Scientist: The target is copper-exporting P-type ATPase A from Enterobacteriaceae, possibly just one domain of it: MKIITLIACLLLPLWTQAANQKVVLDIQNMTCSLCVISVNQALRETDGVIKAKSSLKTRQAEAIVPEGFSTDTLLNAVAKTGYTATLNRIEPQ

The starting design is a 93-residue minibinder: PPSPIRFFYKMNFIIFSKLKASGGVKNPEEVERLLELLDRVYDKLEEAEKKNPEKVMEIIEKAIKRVEKEVKDVESAIKILKEFEKELEKINS

The predicted pose of the binder on its target:
């Protein structure tokens, strides 16, 4: 009975390995509504990005991506719109 | 090939271009409300496209025509977007 309980506990972590993270980017000079639309589109069209949105209020973008996703990929996606992004933080989801 | 998601961004650009041309923004708070609505609509659009992409294309083409003809201020844009949101909700339900 105790051995079966230990085996069940070892199997549980396999069900949670699909972890996501929230990457927060600071966007320099994102001061207009069309800028927000362009950055949202660029991030959302990037393969592997699950969700993304941007805020004029904070001048930040947020992207939900798989754990270990390349932050450089996100920075490059924003750079194609003409804005410079820098990594602010990564938060577990 | 164009998709409902790409048509959504086309619609967004038309909305903000018309608001700029008409002077139809009264204050920055209206713009924040509009951007928040667009994020909410995007989430529902992304879900609806997976379920019925042909119906989504039909309703977004109608919404774009209404935007082109009717948008002159933030409130007229919100009206059209909320009606579009309701059509998406019918697909998702």
């Amino acid at each position: 009975m105790k051995i079966i309980t230990l085996i069940a506990c070892l199997l549980l972590p396999l069900w949670t390995q699909a972890a996501n993270q929230k990457v927060v980017l600071d966007i320099q000079n994102m001061t207009c509504s069309l800028c927000v639309i362009s950055v949202n589109q660029a991030l959302r069209e990037t393969d592997g990005v699950i969700k993304a949105k941007s805020s004029l209020k904070t001048r930040q973008a947020e992207a939900i991506v798989p754990e270990g996703f390349s932050t450089d990929t996100l920075l490059n996606a924003v750079a194609k719109t003409g804005y410079t992004a820098t990594l602010n933080r990564i938060e577990p989801q | 090939p164009p998709s409902p998601i790409r048509f959504f961004y086309k619609m967004n650009f038309i909305i903000f271009s018309k608001l700029k041309a008409s002077g139809g923004v009264k204050n920055p708070e209206e713009v924040e409300r509009l951007l928040e609505l667009l994020d909410r609509v995007y989430d529902k659009l992304e879900e609806a496209e997976k379920k019925n992409p042909e119906k989504v294309m039909e309703i977004i083409e109608k919404a774009i025509k209404r935007v082109e003809k009717e948008v002159k201020d933030v409130e007229s844009a919100i009206k059209i977007l909320k009606e579009f949101e309701k059509e998406l909700e019918k697909i998702n339900s």

What does the site look like?

Colleague: The target presents a helical stretch with Ser33, Leu34, Ile37, Gln41, Arg44 and Glu45, a strand with Lys51, Ala52 and Lys53, and a loop with Leu56 and Lys57. The binder meets it with its first two helices. All the structures here are computer models, and the binding outcomes are predictions drawn from them, not measurements.

Scientist: Take Glu32→Asp, in the binder's second helix. Is binding increased, decreased or unchanged?

Colleague: Decreased, by prediction. Glu32 only grazes the target's Leu56 and Lys57, and the shorter aspartate keeps just a faint touch on Lys57. The charge is the same, so reach may matter, though such slim contacts explain little.

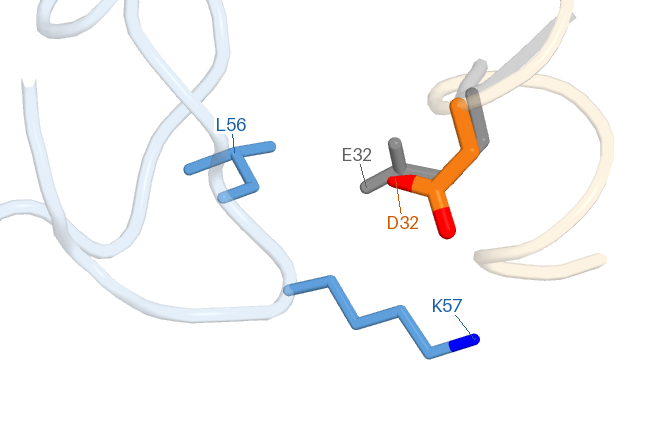
Glu32→Asp beside the target's Leu56 and Lys57, with the old side chain gray, the new one orange and target residues blue. Here and below, any dashes link polar atoms that lie close in one sampled model; only those that persist from model to model count as bonds in the text.

Scientist: How does the Asp39→Glu candidate, in the same helix, compare with the running best?

Colleague: It is predicted to bind much more weakly. Asp39 forms a salt bridge with the target's Arg44. Glutamate keeps that and adds a hydrogen bond to the target's Asn40, so the contacts don't account for the drop. The starting design remains the running best.

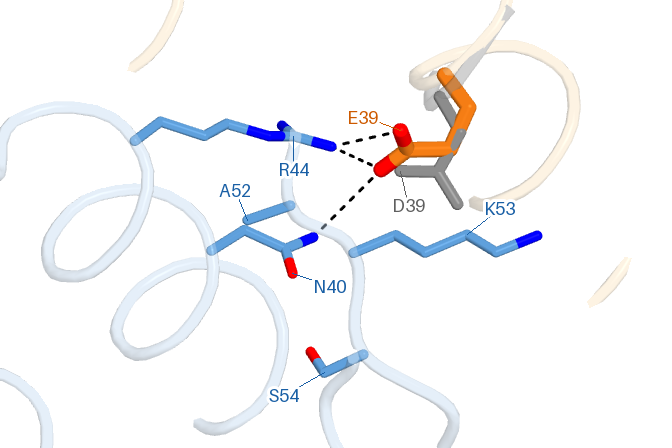
Asp39→Glu with the target's Asn40, Arg44 and Lys53.

Scientist: Suppose Phe16→Leu goes into the first helix. What happens to binding?

Colleague: It is expected to weaken sharply. Phe16 lies against the target's Ser33, Leu34 and Ile37, while leucine reaches only the last two. The pose shifts too. The binder's Leu19 and Val25 pick up Leu34, but its Phe13 leaves Leu34 and Ile37, and its Tyr9 loses a hydrogen bond to the target's Arg44. The broad ring probably helps seat the whole helix.

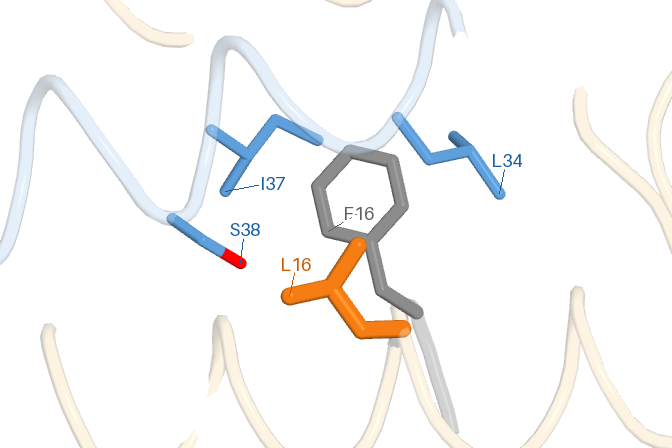
Phe16→Leu near the target's Leu34, Ile37 and Ser38, with the old binder laid onto the new pose.

Scientist: True or false: Asp73→Thr changes binding very little.

Colleague: True, according to the prediction. Position 73 is in a binder loop, and neither side chain makes lasting contact with the target. The running best keeps its aspartate.

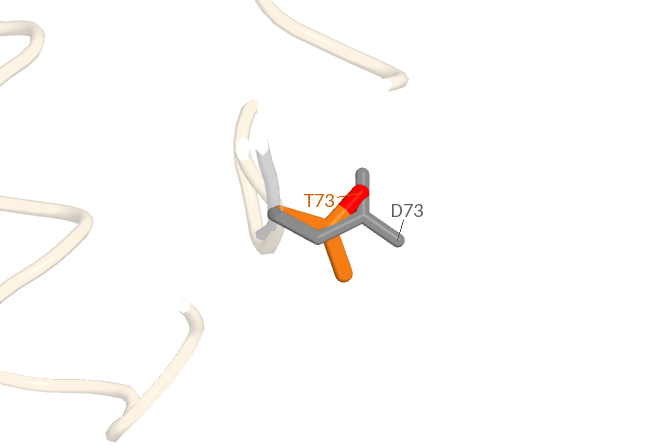
Asp73→Thr, with no target residue close enough to draw.

Scientist: Would swapping in Tyr9→Asn, on the first helix, be an upgrade?

Colleague: Yes, a predicted upgrade, and it becomes the running best. Tyr9 rests on the target's Gln41 and hydrogen-bonds to Arg44. Asparagine does both and also bonds to Glu45. Its compact amide can both donate and accept hydrogen bonds, which plausibly suits those oppositely charged neighbours.

Other contacts move as well. The binder's Ile5 settles against Arg44, its Arg6 against Glu45, and its Glu32 forms a salt bridge with Lys57. Meanwhile its Leu35 leaves the target's Val36, and its Asp39 gives up the bridge to Arg44.

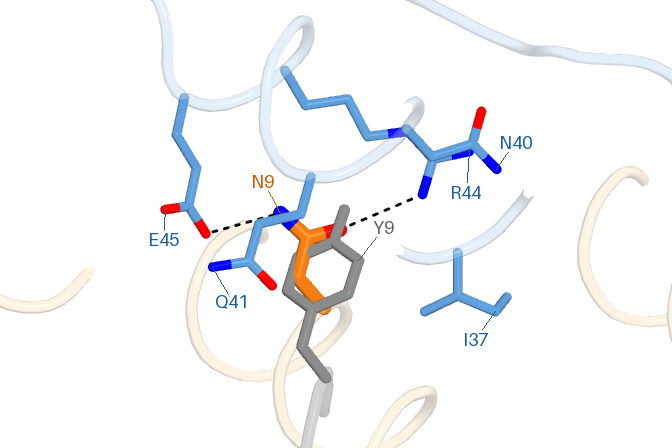
Tyr9→Asn with the target's Gln41, Arg44 and Glu45.

Scientist: With Asn9 in place, how would you classify Leu35→Ala in the second helix?

Colleague: Predicted binding is greatly decreased. Leu35 leans on the target's Leu56, whereas alanine meets Ile37 in a shifted pose. The binder's Arg6 trades its salt bridge with the target's Glu45 for one with Asp47, and Asn9 loses its bond to Arg44, though Asp39 regains Arg44. Leucine's hydrophobic bulk seems to help hold the binder in position.

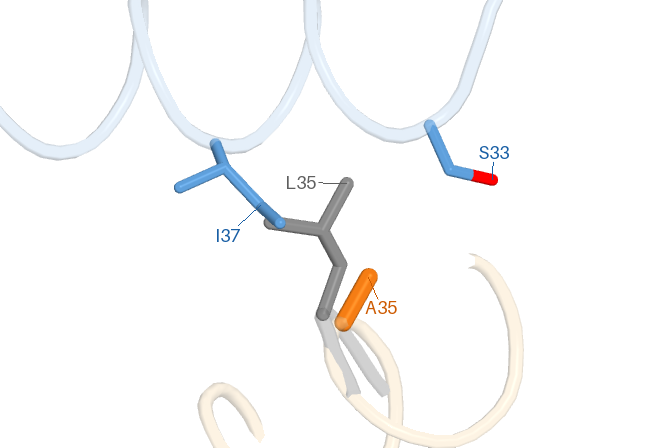
Leu35→Ala near the target's Ser33 and Ile37, with the old binder laid onto the new pose.

Scientist: How does Asp39→Glu compare on this Asn9 background?

Colleague: It binds more weakly than the running best in the prediction. Asp39 now sits against the target's Lys53, and glutamate does the same, so again the contacts offer no explanation. Since glutamate loses on both backgrounds, the shorter acid may simply fit better.

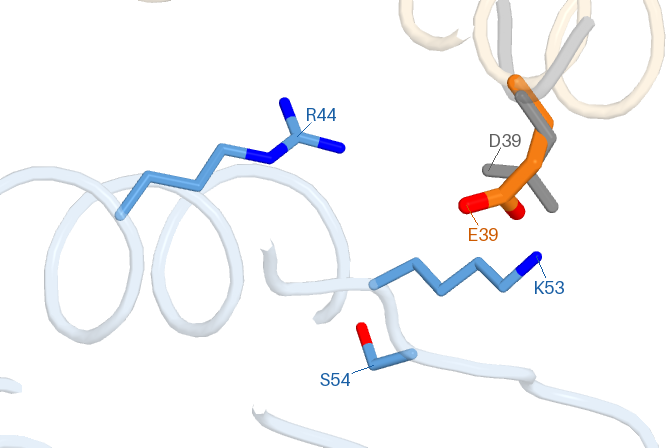
Asp39→Glu with the target's Arg44, Lys53 and Ser54.

Scientist: What if Asp43→Thr is introduced, a turn further along that helix?

Colleague: Predicted binding falls a long way. In the running best, Asp43 forms salt bridges with both Lys51 and Lys53 on the target's strand. Neutral threonine only brushes Lys51, and the binder's Tyr42 loses contact with Lys53. The missing negative charge is the likely cause.

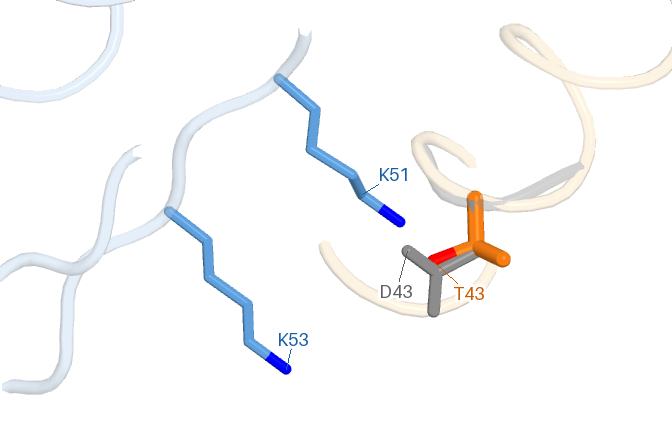
Asp43→Thr facing the target's Lys51 and Lys53.

Scientist: True or false: Asp43→Asn makes very little difference.

Colleague: False; modelled binding deteriorates badly. Asparagine has nearly the shape of aspartate, yet it offers only a hydrogen bond to Lys51 in place of the salt bridges. The binder's Tyr42 again loses Lys53, and its Glu32 loses the bridge to Lys57. That points to charge more than shape.

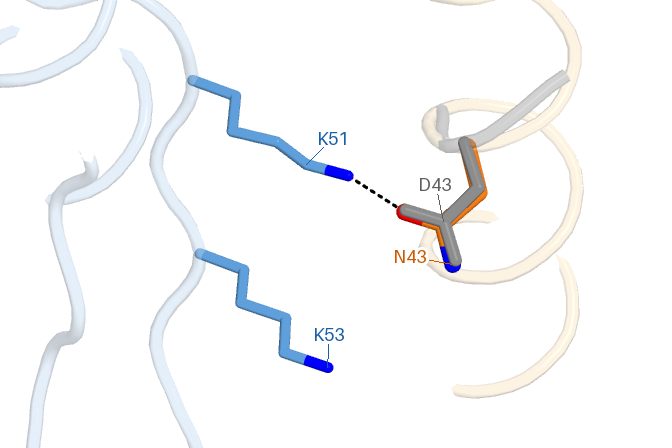
Asp43→Asn facing the target's Lys51 and Lys53.

Scientist: Would Asp43→Arg be an upgrade?

Colleague: No, a large predicted downgrade. The candidate has no reliable modelled pose, so its contacts can't be read. Putting a positive side chain where aspartate paired with two target lysines would presumably bring repulsion.

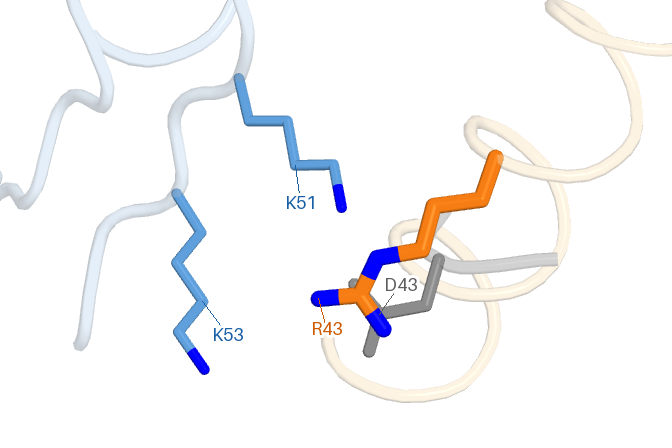
Asp43→Arg with the target's Lys51 and Lys53.

Scientist: And Asp43→Gln: increased, decreased or unchanged?

Colleague: Strongly decreased, in the prediction. Glutamine keeps no stable contact with the target, and the binder's Tyr42 comes away from both Lys51 and Lys53. All four replacements remove the negative charge, which appears to secure this part of the helix to the strand. Asp43 stays.

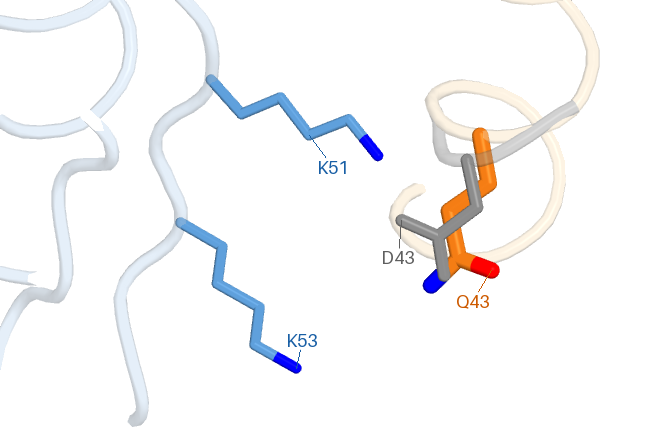
Asp43→Gln with the target's Lys51 and Lys53.

Scientist: How does Asn12→Ser, in the first helix, compare with the running best?

Colleague: It is predicted to bind about equally well. Both side chains rest against the target's Ile37, so this contact apparently doesn't need the amide. The change isn't carried forward.

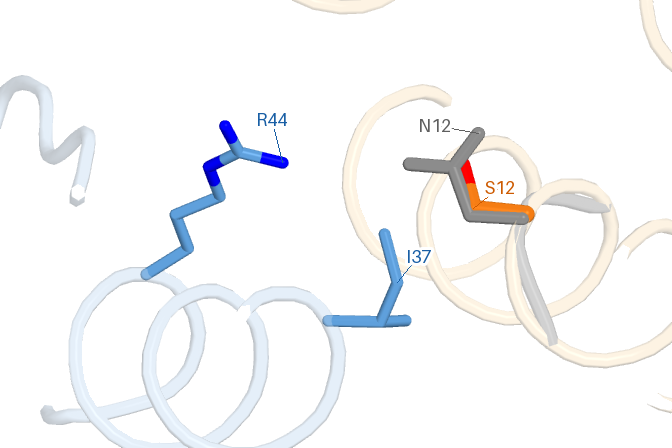
Asn12→Ser near the target's Ile37 and Arg44.

Scientist: Suppose the next residue changes, Phe13→Asn. What then?

Colleague: Binding is expected to become far weaker. Phe13 spreads across the target's Leu34, Ile37, Ser38 and Gln41, and asparagine replaces all that with a hydrogen bond to Gln41. The binder's Asn9 also loses its bond to Arg44, and its Leu35 slides from Leu56 to Ser33. A small polar group probably leaves this largely hydrophobic patch poorly covered.

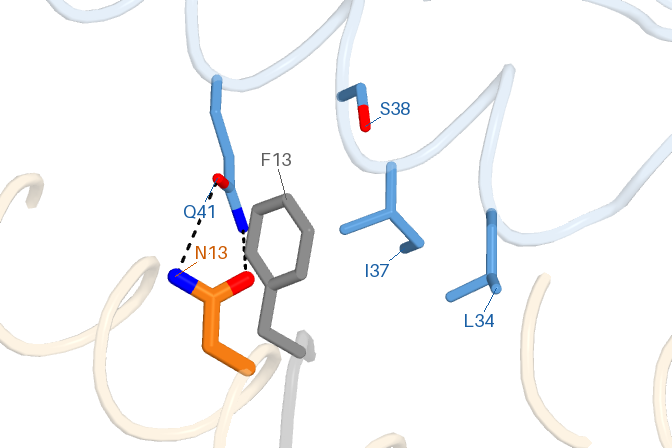
Phe13→Asn against the target's Leu34, Ile37, Ser38 and Gln41.

Scientist: True or false: Glu36→Gln, in the second helix, leaves binding much as it is.

Colleague: True, as modelled. Glu36 just skims the target's Lys57, and glutamine makes no persistent contact. The binder's Glu32 also loses its salt bridge to Lys57, which suggests that bridge contributes little. The running best keeps Glu36.

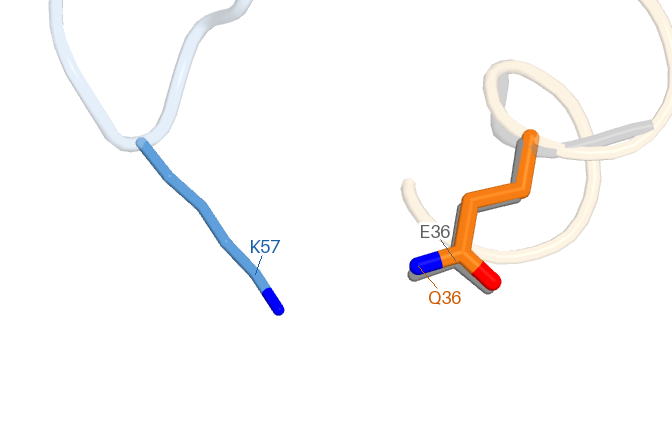
Glu36→Gln near the target's Lys57.

Scientist: Is Tyr42→Arg, on the same helix, an upgrade?

Colleague: No, it is predicted to be a severe downgrade. Tyr42 nestles against the target's Arg44, Lys51 and Lys53 and hydrogen-bonds to the backbone of Ala52. With arginine, the binder's placement is too uncertain to interpret. An aromatic ring can lie along those long basic side chains, whereas another positive charge would probably be repelled.

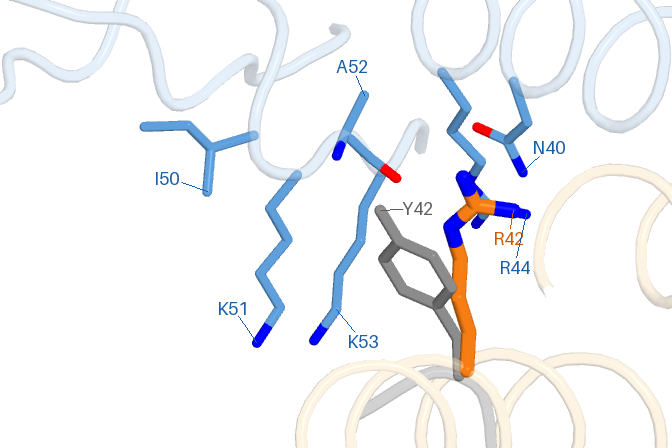
Tyr42→Arg among the target's Arg44, Lys51, Ala52 and Lys53, with the variant laid onto the earlier design's pose.

Scientist: How would you classify Asn9→Arg?

Colleague: As a large decrease in predicted binding. Asn9 touches the target's Gln41 and bonds to Arg44 and Glu45, while the arginine candidate yields no trustworthy pose. Arginine could in principle pair with Glu45, but it would bring bulk and like charge close to Arg44. Taken with tyrosine, this suggests the spot prefers something small and neutral.

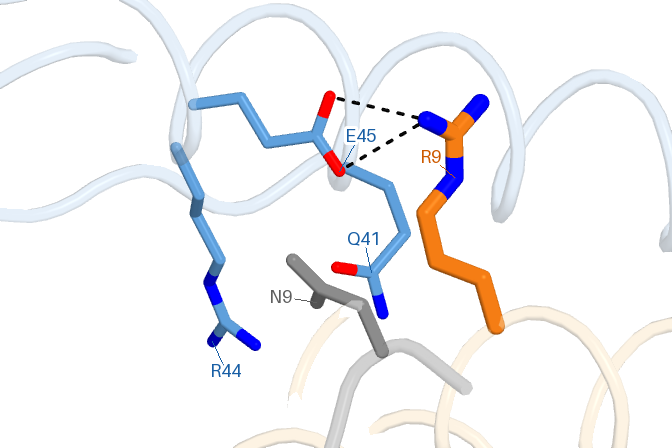
Asn9→Arg with the target's Gln41, Arg44 and Glu45.

Scientist: How does Glu46→Val, in the second helix, compare with the running best?

Colleague: It is predicted to bind more tightly, and the change is kept. Glu46 hardly meets the target's Lys51 despite their opposite charges, whereas valine sits properly against it. Much of a lysine side chain is hydrocarbon, so valine may supply a nonpolar contact while Asp43 pairs with the charged tip.

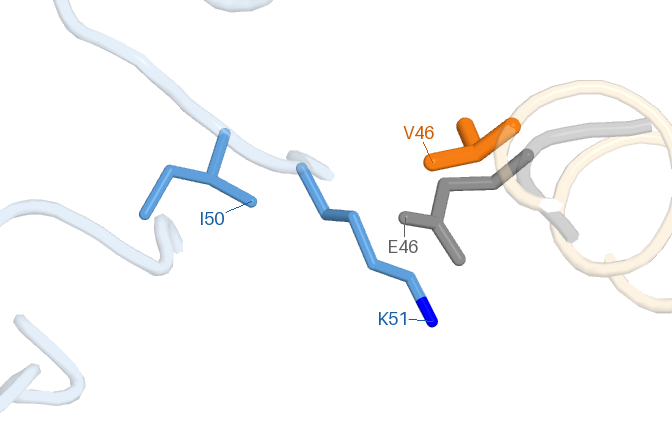
Glu46→Val beside the target's Ile50 and Lys51.

Scientist: Which design comes out best overall?

Colleague: The one carrying Tyr9→Asn and Glu46→Val. It is predicted to bind far better than the start, with a confidently modelled interface: PPSPIRFFNKMNFIIFSKLKASGGVKNPEEVERLLELLDRVYDKLVEAEKKNPEKVMEIIEKAIKRVEKEVKDVESAIKILKEFEKELEKINS

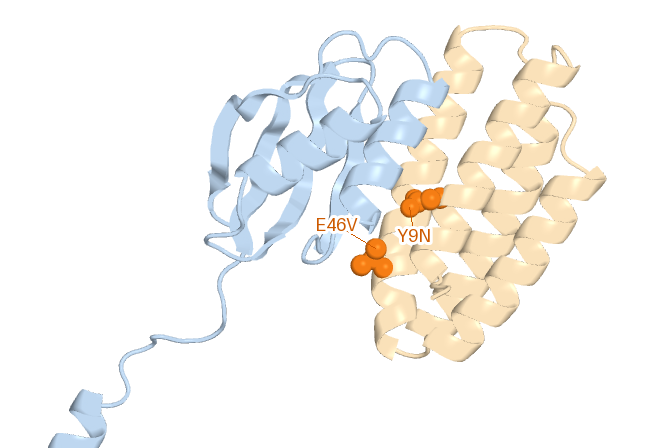
The whole final complex, with the target pale blue, the binder pale orange and the side chains that differ from the start as orange spheres.

Scientist: So what does this target want from a binder?

Colleague: On the binder's first helix, the predictions favor aromatic rings at 13 and 16, covering the target's Leu34 and Ile37. They favor a small neutral amide at 9, bonding to the target's Arg44 and Glu45. The binder's Ile5 and Arg6 also meet that pair, though neither is varied here.

On the second helix, they favor Tyr42 among the target's basic side chains, a negative charge at 43 for Lys51 and Lys53, and a small hydrophobic residue at 46 against Lys51. Aspartate is preferred to glutamate at 39, and the reverse at 32. Leucine beats alanine at 35, although it isn't among the final model's contacts. Binder positions 12, 36 and 73 tolerate the changes tried.

They argue against shrinking the hydrophobic residues at 13, 16 and 35, removing the charge at 43, or placing arginine at 9, 42 or 43, where the target already presents positive charges of its own.